Mutations at a nanobody's interface with a glyoxalase-like protein

The starting design is a 121-residue nanobody modelled against a glyoxalase-like domain-containing protein from Pseudomonadota, which it meets with all three CDRs and part of its framework. Every structure and change in binding described here is computed, and none has been measured.

Target sequence: MSPLPLPSAVVFAKDVARLAAFYEAVAGLVARERAADHVVLETPGFQLVVHGLPKRVAAAIEIGVPPRVREDVPIKLALPVASIAEARRQAAALGGRIAPPARAWEARGFRACDGHDPEGNVFQVRETAGG

Starting nanobody: QVQLQESGGGLVQPGGSLRLSCAASGFTSSSPGMSWVRQAPGEGREWVSFITDSRGRTYYADSVKGRFTIARDNVKNTLYLLMDSLKSDDTAVYYCAKYAEDSTGDYTLYWGQGTQVTVSS

Folding the sequences together gives this model.
């Protein structure tokens, strides 16, 4: 019996290279494939595909600085990180944001904090609630 | 505290070149990266280019790829934008921008005052 494909998500990007670099740095994902219109990022047990929007759609979208946060979408990507503090630094370095420590919370054996990427997509980072 | 001061803007003809500078103080070599952002008349701020921290990876908006080059001199704490093959739609105020950590552990986006680039014949 062949192994099943990894669970995966696709995030659509106006700027594929920028958004892929963001998730590589913030969540420690490893690039398995880089093409002009997509990057496949991996962590054990999961794939994140950063895929370009169709050119016509991408041209019609303006991404501000800071970007408008897309809080009204029904899905939030949740990614494990070794350290929320380091992820927060990396997110800021690459044009996104993870909320300050006062907004972090604990549940189910982890500490979590929400943020957004440089195109305004919301995500959550989680670290083991150790010690 | 982080302070950013842009310079090097001016009036230039289409096809011309300019070099913008951003003098920065109050950051360390481990500080987050820096960006160039522009704002054309009547429009929102548009990301132009980004350079990461000490490793110096560079990223560009599609509208400027191949024409603009971002560079960083860590000795002088200065960010540059080398602009070639300028077009009329590059006319904008150009800002440098940087995130810096505040006392609450949040990262605040700091902006310079901007420098005007005008491309016209």
């Amino acid at each position: 019996m062949s192994p099943l494909p990894l669970p995966s998500a696709v995030v659509f990007a106006k700027d594929v290279a920028r958004l892929a670099a963001f998730y590589e740095a913030v969540a420690g994902l490893v690039a398995r494939e880089r093409a002009a219109d997509h990057v496949v990022l991996e962590t054990p047990g999961f794939q994140l595909v950063v895929h370009g929007l169709p050119k016509r759609v991408a041209a019609a979208i303006e991404i501000g600085v800071p970007p408008r946060v897309r809080e009204d979408v029904p899905i939030k990507l949740a990614l494990p990180v070794a350290s929320i503090a380091e992820a927060r630094r990396q997110a800021a370095a690459l044009g996104g944001r993870i909320a300050p420590p006062a907004r972090a919370w604990e549940a189910r054996g982890f500490r979590a904090c929400d943020g957004h990427d440089p195109e305004g997509n919301v995500f959550q980072v989680r670290e083991t609630a150790g010690g | 505290q982080v302070q950013l001061q842009e310079s090097g803007g001016g009036l230039v003809q289409p096809g011309g070149s300019l070099r913008l500078s951003c003098a920065a103080s109050g950051f360390t070599s481990s500080s987050p990266g820096m960006s160039w952002v522009r704002q054309a008349p009547g429009e929102g701020r548009e990301w132009v280019s980004f350079i990461t921290d000490s490793r110096g990876r560079t990223y560009y908006a599609d509208s400027v790829k191949g024409r603009f080059t971002i560079a960083r001199d860590n000795v002088k704490n200065t960010l540059y934008l080398l602009m070639d093959s300028l077009k009329s739609d590059d006319t904008a105020v150009y800002y440098c921008a940087k995130y810096a950590e505040d006392s609450t552990g949040d990262y605040t986006l700091y902006w310079g005052q901007g420098t005007q680039v005008t491309v016209s014949s």

Numbering runs sequentially along each chain and follows no antibody scheme. The nanobody's loops gather around the target helix spanning R88 to L94. From CDR1, S30 makes a backbone hydrogen bond with target R89, and P32 rests on target A92 and A93. From CDR2, F50 covers target A93 and L94, D53 forms a salt bridge with target R89, and Y59 reaches A17 and A21 on another target helix. In CDR3, Y99 lies against target A92 and G95, Y107 lies along target R88, R89 and A92, and D106 pairs with target R97 beside P100. The framework extends the footprint, with W47 against target D15 and R18, and both V37 and W111 against V65 in a target loop.

Each variant is made from, and compared with, the best design so far, which we call the parent.

We begin with Y107→W in CDR3. In silico, affinity declines relative to the parent. The tyrosine lies across target R88, R89 and A92, whereas the tryptophan variant cannot be placed reliably. Being aromatic is apparently not enough here, and the larger indole may fit poorly against the two arginine side chains.

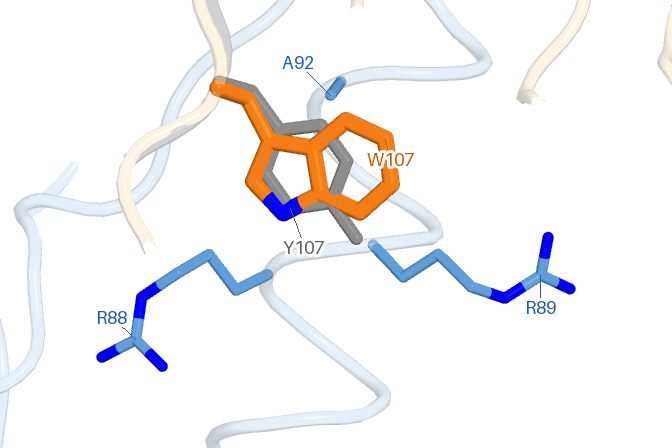
Y107→W beside target R88, R89 and A92, with the old side chain in gray, the new one in orange and target residues in blue. Here and below, any dashes link polar atoms that lie close in one sampled model; the text follows the consensus of the predictions, so the two can differ.

With S30→T/S31→I in place in CDR1, the target is predicted to be engaged less well than by the parent. S30 has its backbone hydrogen bond with target R89, and S31 only grazes that arginine; the variant's contacts are uncertain. Two adjacent beta-branched residues could strain the loop, but this pair does not tell us which mutation is responsible.

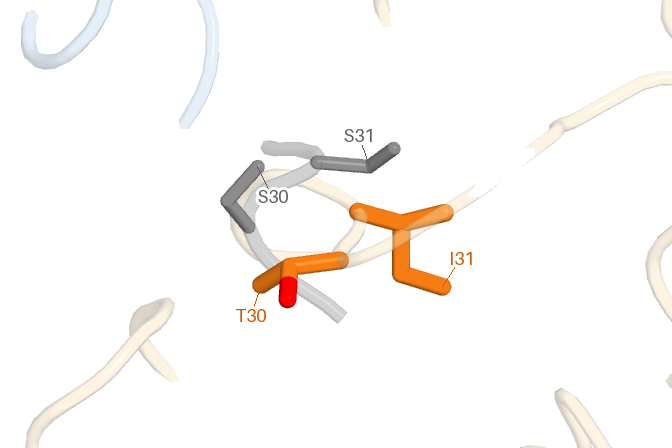
S30→T/S31→I, with no target residue near enough to be drawn.

The bottom line on G105→E/Y107→Q in CDR3 is much poorer predicted binding. In the parent, G105 skims target R88, P100 and P101, while Y107 covers the helix. No dependable pose emerges for the variant. Glutamine gives up the ring's broad surface, and glutamate adds bulk and charge where the loop may need glycine's flexibility, so either could do the damage.

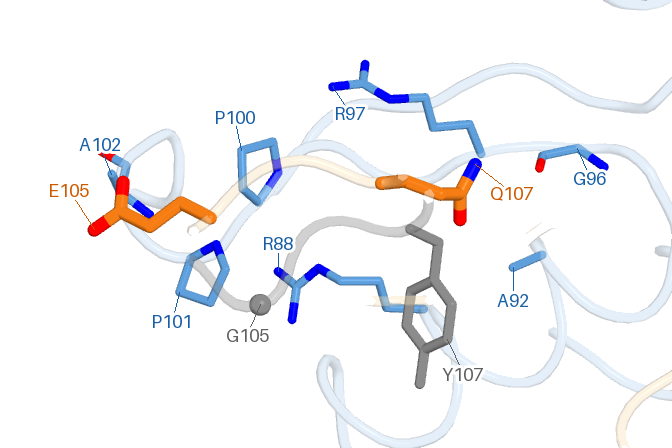
G105→E/Y107→Q laid onto the parent's pose, with target R88, A92, G96, R97, P100, P101 and A102.

With D106→I, also in CDR3, the nanobody is expected to hold the target far less firmly. The aspartate forms a salt bridge with target R97 and leans on target P100. Where the isoleucine would sit is unclear, but it cannot complement an arginine's charge, and losing that pairing is the likely cost.

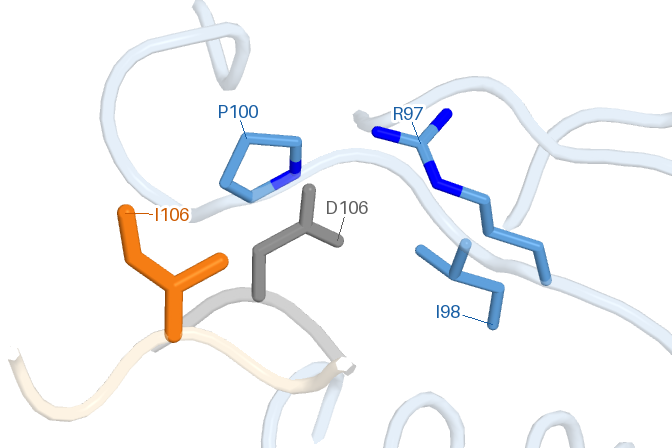
D106→I laid onto the parent's pose, near target R97, I98 and P100.

The short version for D106→T is that binding is predicted to be much worse. Again the contacts with target R97 and P100 give way to an unsettled pose. Threonine is polar and close to aspartate in size, so the result suggests that a hydroxyl cannot stand in for the carboxylate, although beta branching may also contribute.

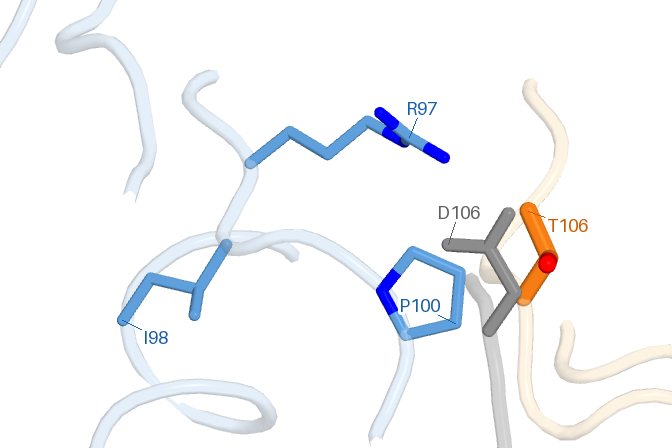
D106→T with target R97, I98 and P100.

For T104→S, two residues earlier in CDR3, the model expects binding to hold. Both side chains just brush target P100 and P101, so the methyl group seems dispensable. Elsewhere, the nanobody's F50 trades its contact with target A93 for one with target R18. With no net advantage, the mutation is not kept.

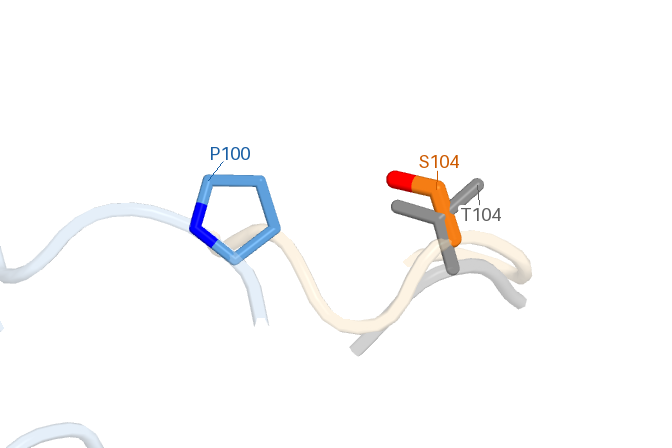
T104→S next to target P100.

In silico, the S31→Q variant's affinity is on par with the parent's. Serine at this CDR1 position makes only glancing contact with target R89, and glutamine finds no lasting partner. The position seems to contribute little directly and has room for a longer polar side chain. The parent stays as it is.

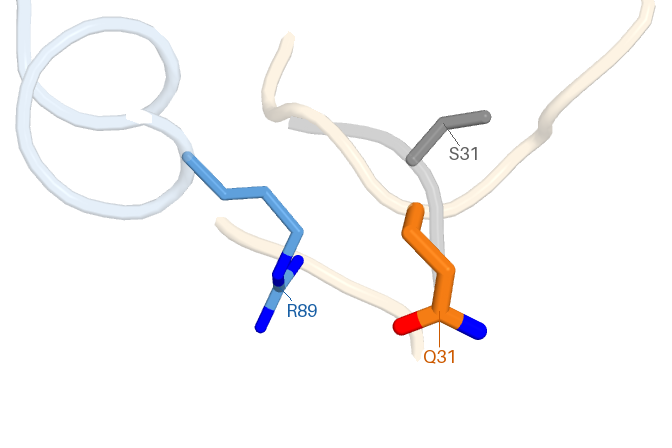
S31→Q near target R89.

With S30→T/G33→S in CDR1, the target is modelled as being engaged about as well as by the parent, and neither mutation is carried forward. T30 loses the backbone hydrogen bond with target R89, while S33 settles against target A93, which glycine hardly reaches. The effects may cancel, or both may be small. Since T30 is tolerated here, some suspicion falls on I31 in the earlier CDR1 pair, though it has not been tested alone.

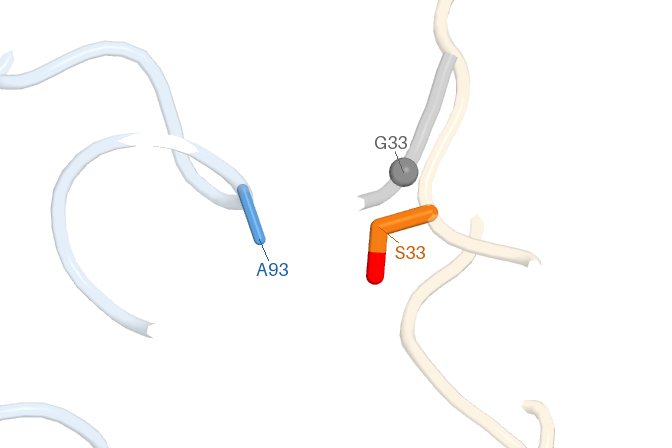
The G33→S mutation of the pair, beside target A93.

For Y59→L/Y107→K, in CDR2 and CDR3, the bottom line is far poorer computed binding. The parent's Y59 rests on target A17 and A21, and its Y107 on target R88, R89 and A92; neither replacement can be located with confidence. Lysine would bring a positive charge up to two arginines, a plausible penalty, but we cannot separate its share from the leucine's.

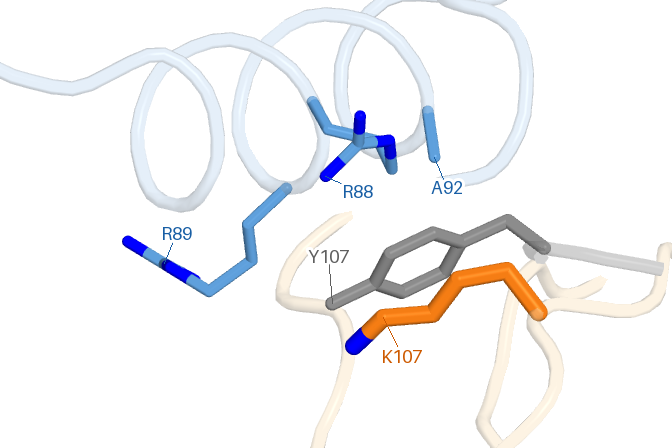
The Y107→K mutation laid onto the parent's pose, with target R88, R89 and A92.

With L109→W, near the end of CDR3, the nanobody is predicted to grip the target much less firmly. Leucine only just reaches target V65 and P66, and the tryptophan variant has no well-defined pose. A light contact need not mean spare room: the indole may crowd the target loop that the nanobody's V37 and W111 rest on.

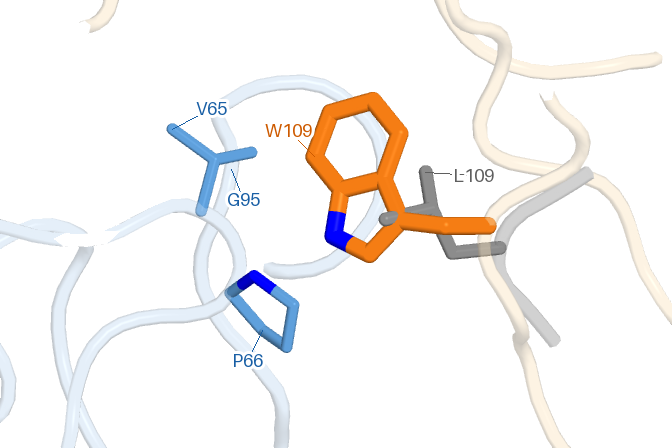
L109→W with target V65, P66 and G95.

In short, G33→Y in CDR1 gives much worse predicted binding. The glycine lies just within reach of target A93, and with tyrosine the complex is no longer convincingly modelled. Serine is accommodated here in the earlier pair, so the trouble is probably size, with too little space against the helix for a ring.

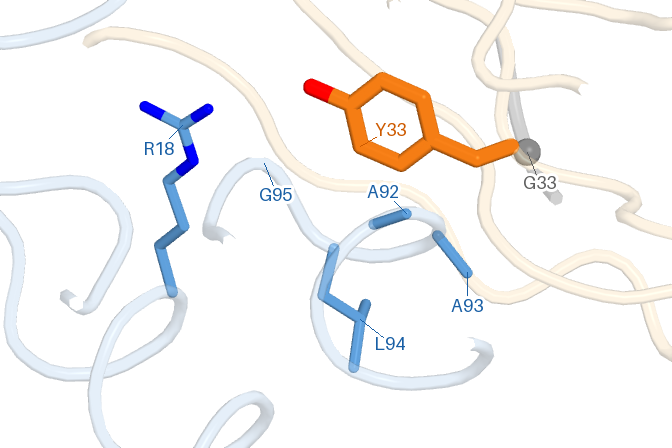
G33→Y laid onto the parent's pose, among target R18, A92, A93, L94 and G95.

For D53→N in CDR2, the model expects binding to stay level, and the parent is retained. The salt bridge with target R89 disappears, and asparagine makes no consistent contact in its place. The contacts alone do not explain why this costs nothing; perhaps the ion pair gains little over each partner's interactions with water.

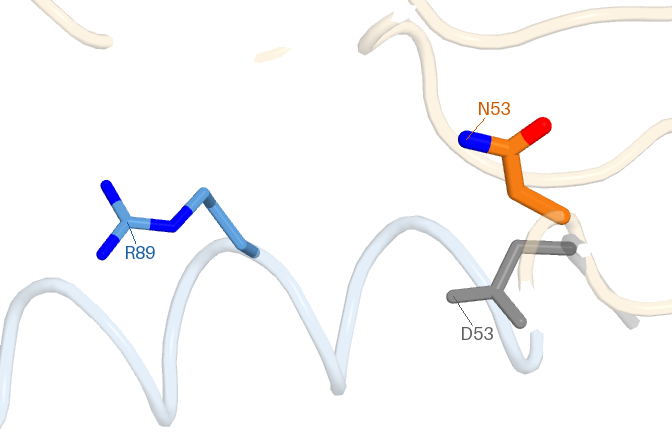
D53→N beside target R89.

In silico, D106→L sends affinity far below the parent's. The aspartate's contacts with target R97 and P100 have no reliable counterpart in the variant. Leucine has roughly aspartate's shape and is not beta-branched, so the simplest reading of all three substitutions at this CDR3 position is that the carboxylate itself matters.

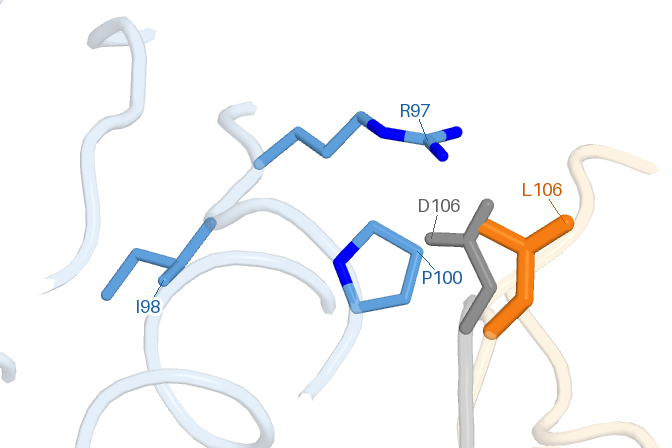
D106→L with target R97, I98 and P100.

With P32→L/F50→E, in CDR1 and CDR2, predicted engagement of the target is far weaker than the parent's. P32 and F50 together cover a nonpolar patch made of target A92, A93 and L94, and the variant yields no trustworthy pose. Burying a glutamate there would be costly, and removing proline could loosen CDR1. Either or both may be at work.

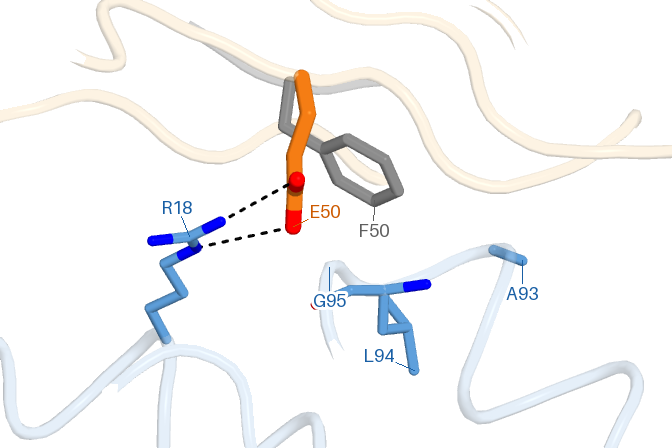
The F50→E mutation of the pair, with target R18, A93, L94 and G95.

The bottom line on S54→D/Y59→I, both in CDR2, is improved predicted binding, and this variant becomes the parent. S54 has no stable partner, while D54 lightly touches target Q90. I59 keeps the tyrosine's contact with target A21 but gives up A17. Other residues respond too: the nanobody's R57 now lies against target A21 and forms a salt bridge with target E24, and its P32 shifts from target A92 to R89. A smaller residue at 59 may let R57 approach, and an aspartate at 54 may suit the arginine-rich helix nearby, but the gain belongs to the pair.

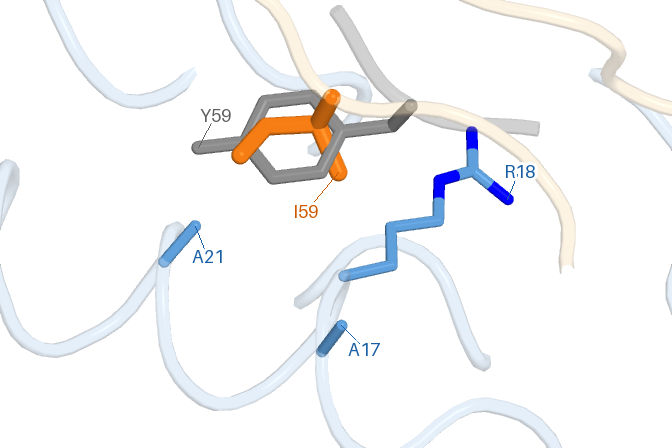
The Y59→I mutation of the pair, with target A17, R18 and A21.

With F50→L added in CDR2, the nanobody is expected to hold the target more firmly than the new parent does, and the mutation is carried forward. Leucine rests on target L94, just as phenylalanine does in this background. The differences appear nearby, where the nanobody's P32 regains target A92 and its D54 makes a hydrogen bond with target Q90. The smaller hydrophobic side chain may let both loops seat more closely on the helix.

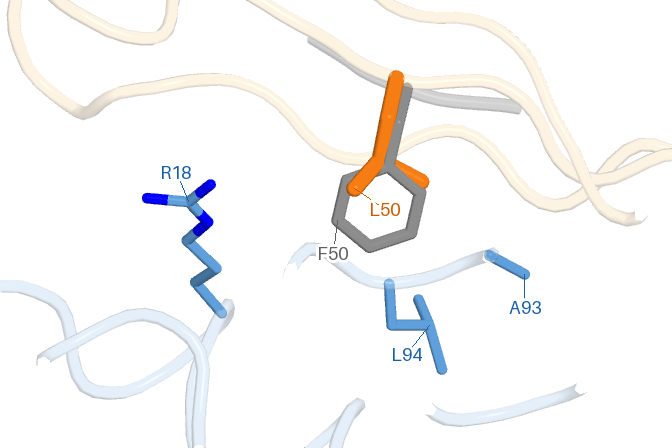
F50→L with target R18, A93 and L94.

The short version for Y99→V in CDR3 is better predicted binding, which makes this variant the parent. Valine keeps the tyrosine's contact with target A92, while the nanobody's P32 loses its own contact with that alanine. Nothing in these contacts accounts for the gain, though a compact side chain may be easier to fit against the helix.

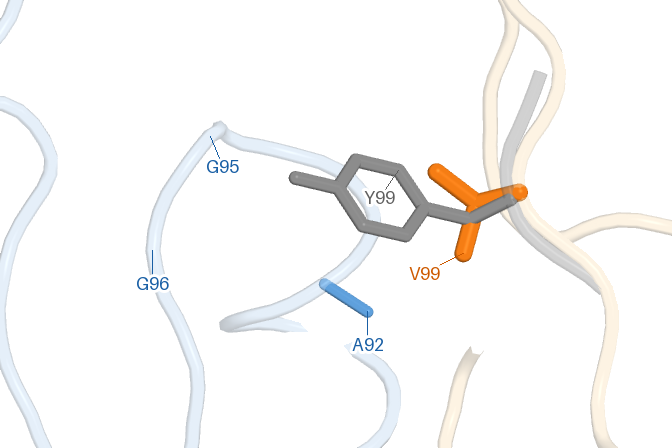
Y99→V with target A92, G95 and G96.

The best design overall carries F50→L/S54→D/Y59→I/Y99→V. It ranks far above the start in predicted binding, and its interface is modelled with confidence.

Final nanobody: QVQLQESGGGLVQPGGSLRLSCAASGFTSSSPGMSWVRQAPGEGREWVSLITDDRGRTIYADSVKGRFTIARDNVKNTLYLLMDSLKSDDTAVYYCAKVAEDSTGDYTLYWGQGTQVTVSS

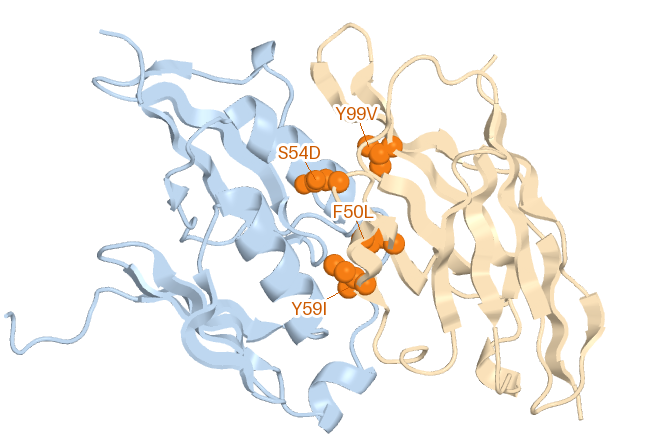
The whole final complex, with the target in pale blue, the nanobody in pale orange and the side chains that differ from the start as orange spheres.

Against this target, the predictions favor compact, mostly nonpolar side chains facing the helices. In the final complex, the nanobody's L50 and T52 meet target L94, V99 meets target A92, P32 meets target R89 and A93, and I59 has shifted onto target R18. Leucine at 50 and valine at 99 each outrank the aromatic they replace, whereas I59 and D54 are supported only as a pair. The D54 and R57 contacts seen along the way do not persist in the final model, so they deserve less weight. The framework supplies further hydrophobic surface, with V37 and W111 on target V65 and W47 on target R18. Its D62 lies close to the like-charged target D15, a possible liability that remains untested.

In CDR3, the predictions strongly favor aspartate at 106, opposite target R97, even though the salt bridge from the nanobody's D53 appears expendable. They also favor keeping tyrosine at 107, across target R88, R89 and A92. Nanobody positions 31, 53 and 104 accept the polar substitutions tried, without benefit. The changes they argue against are neutralizing 106, enlarging the ring at 107, and putting a bulky aromatic at 33 or 109. On the weaker evidence of paired mutations, they also discourage a positive charge at 107 and a negative one at 50.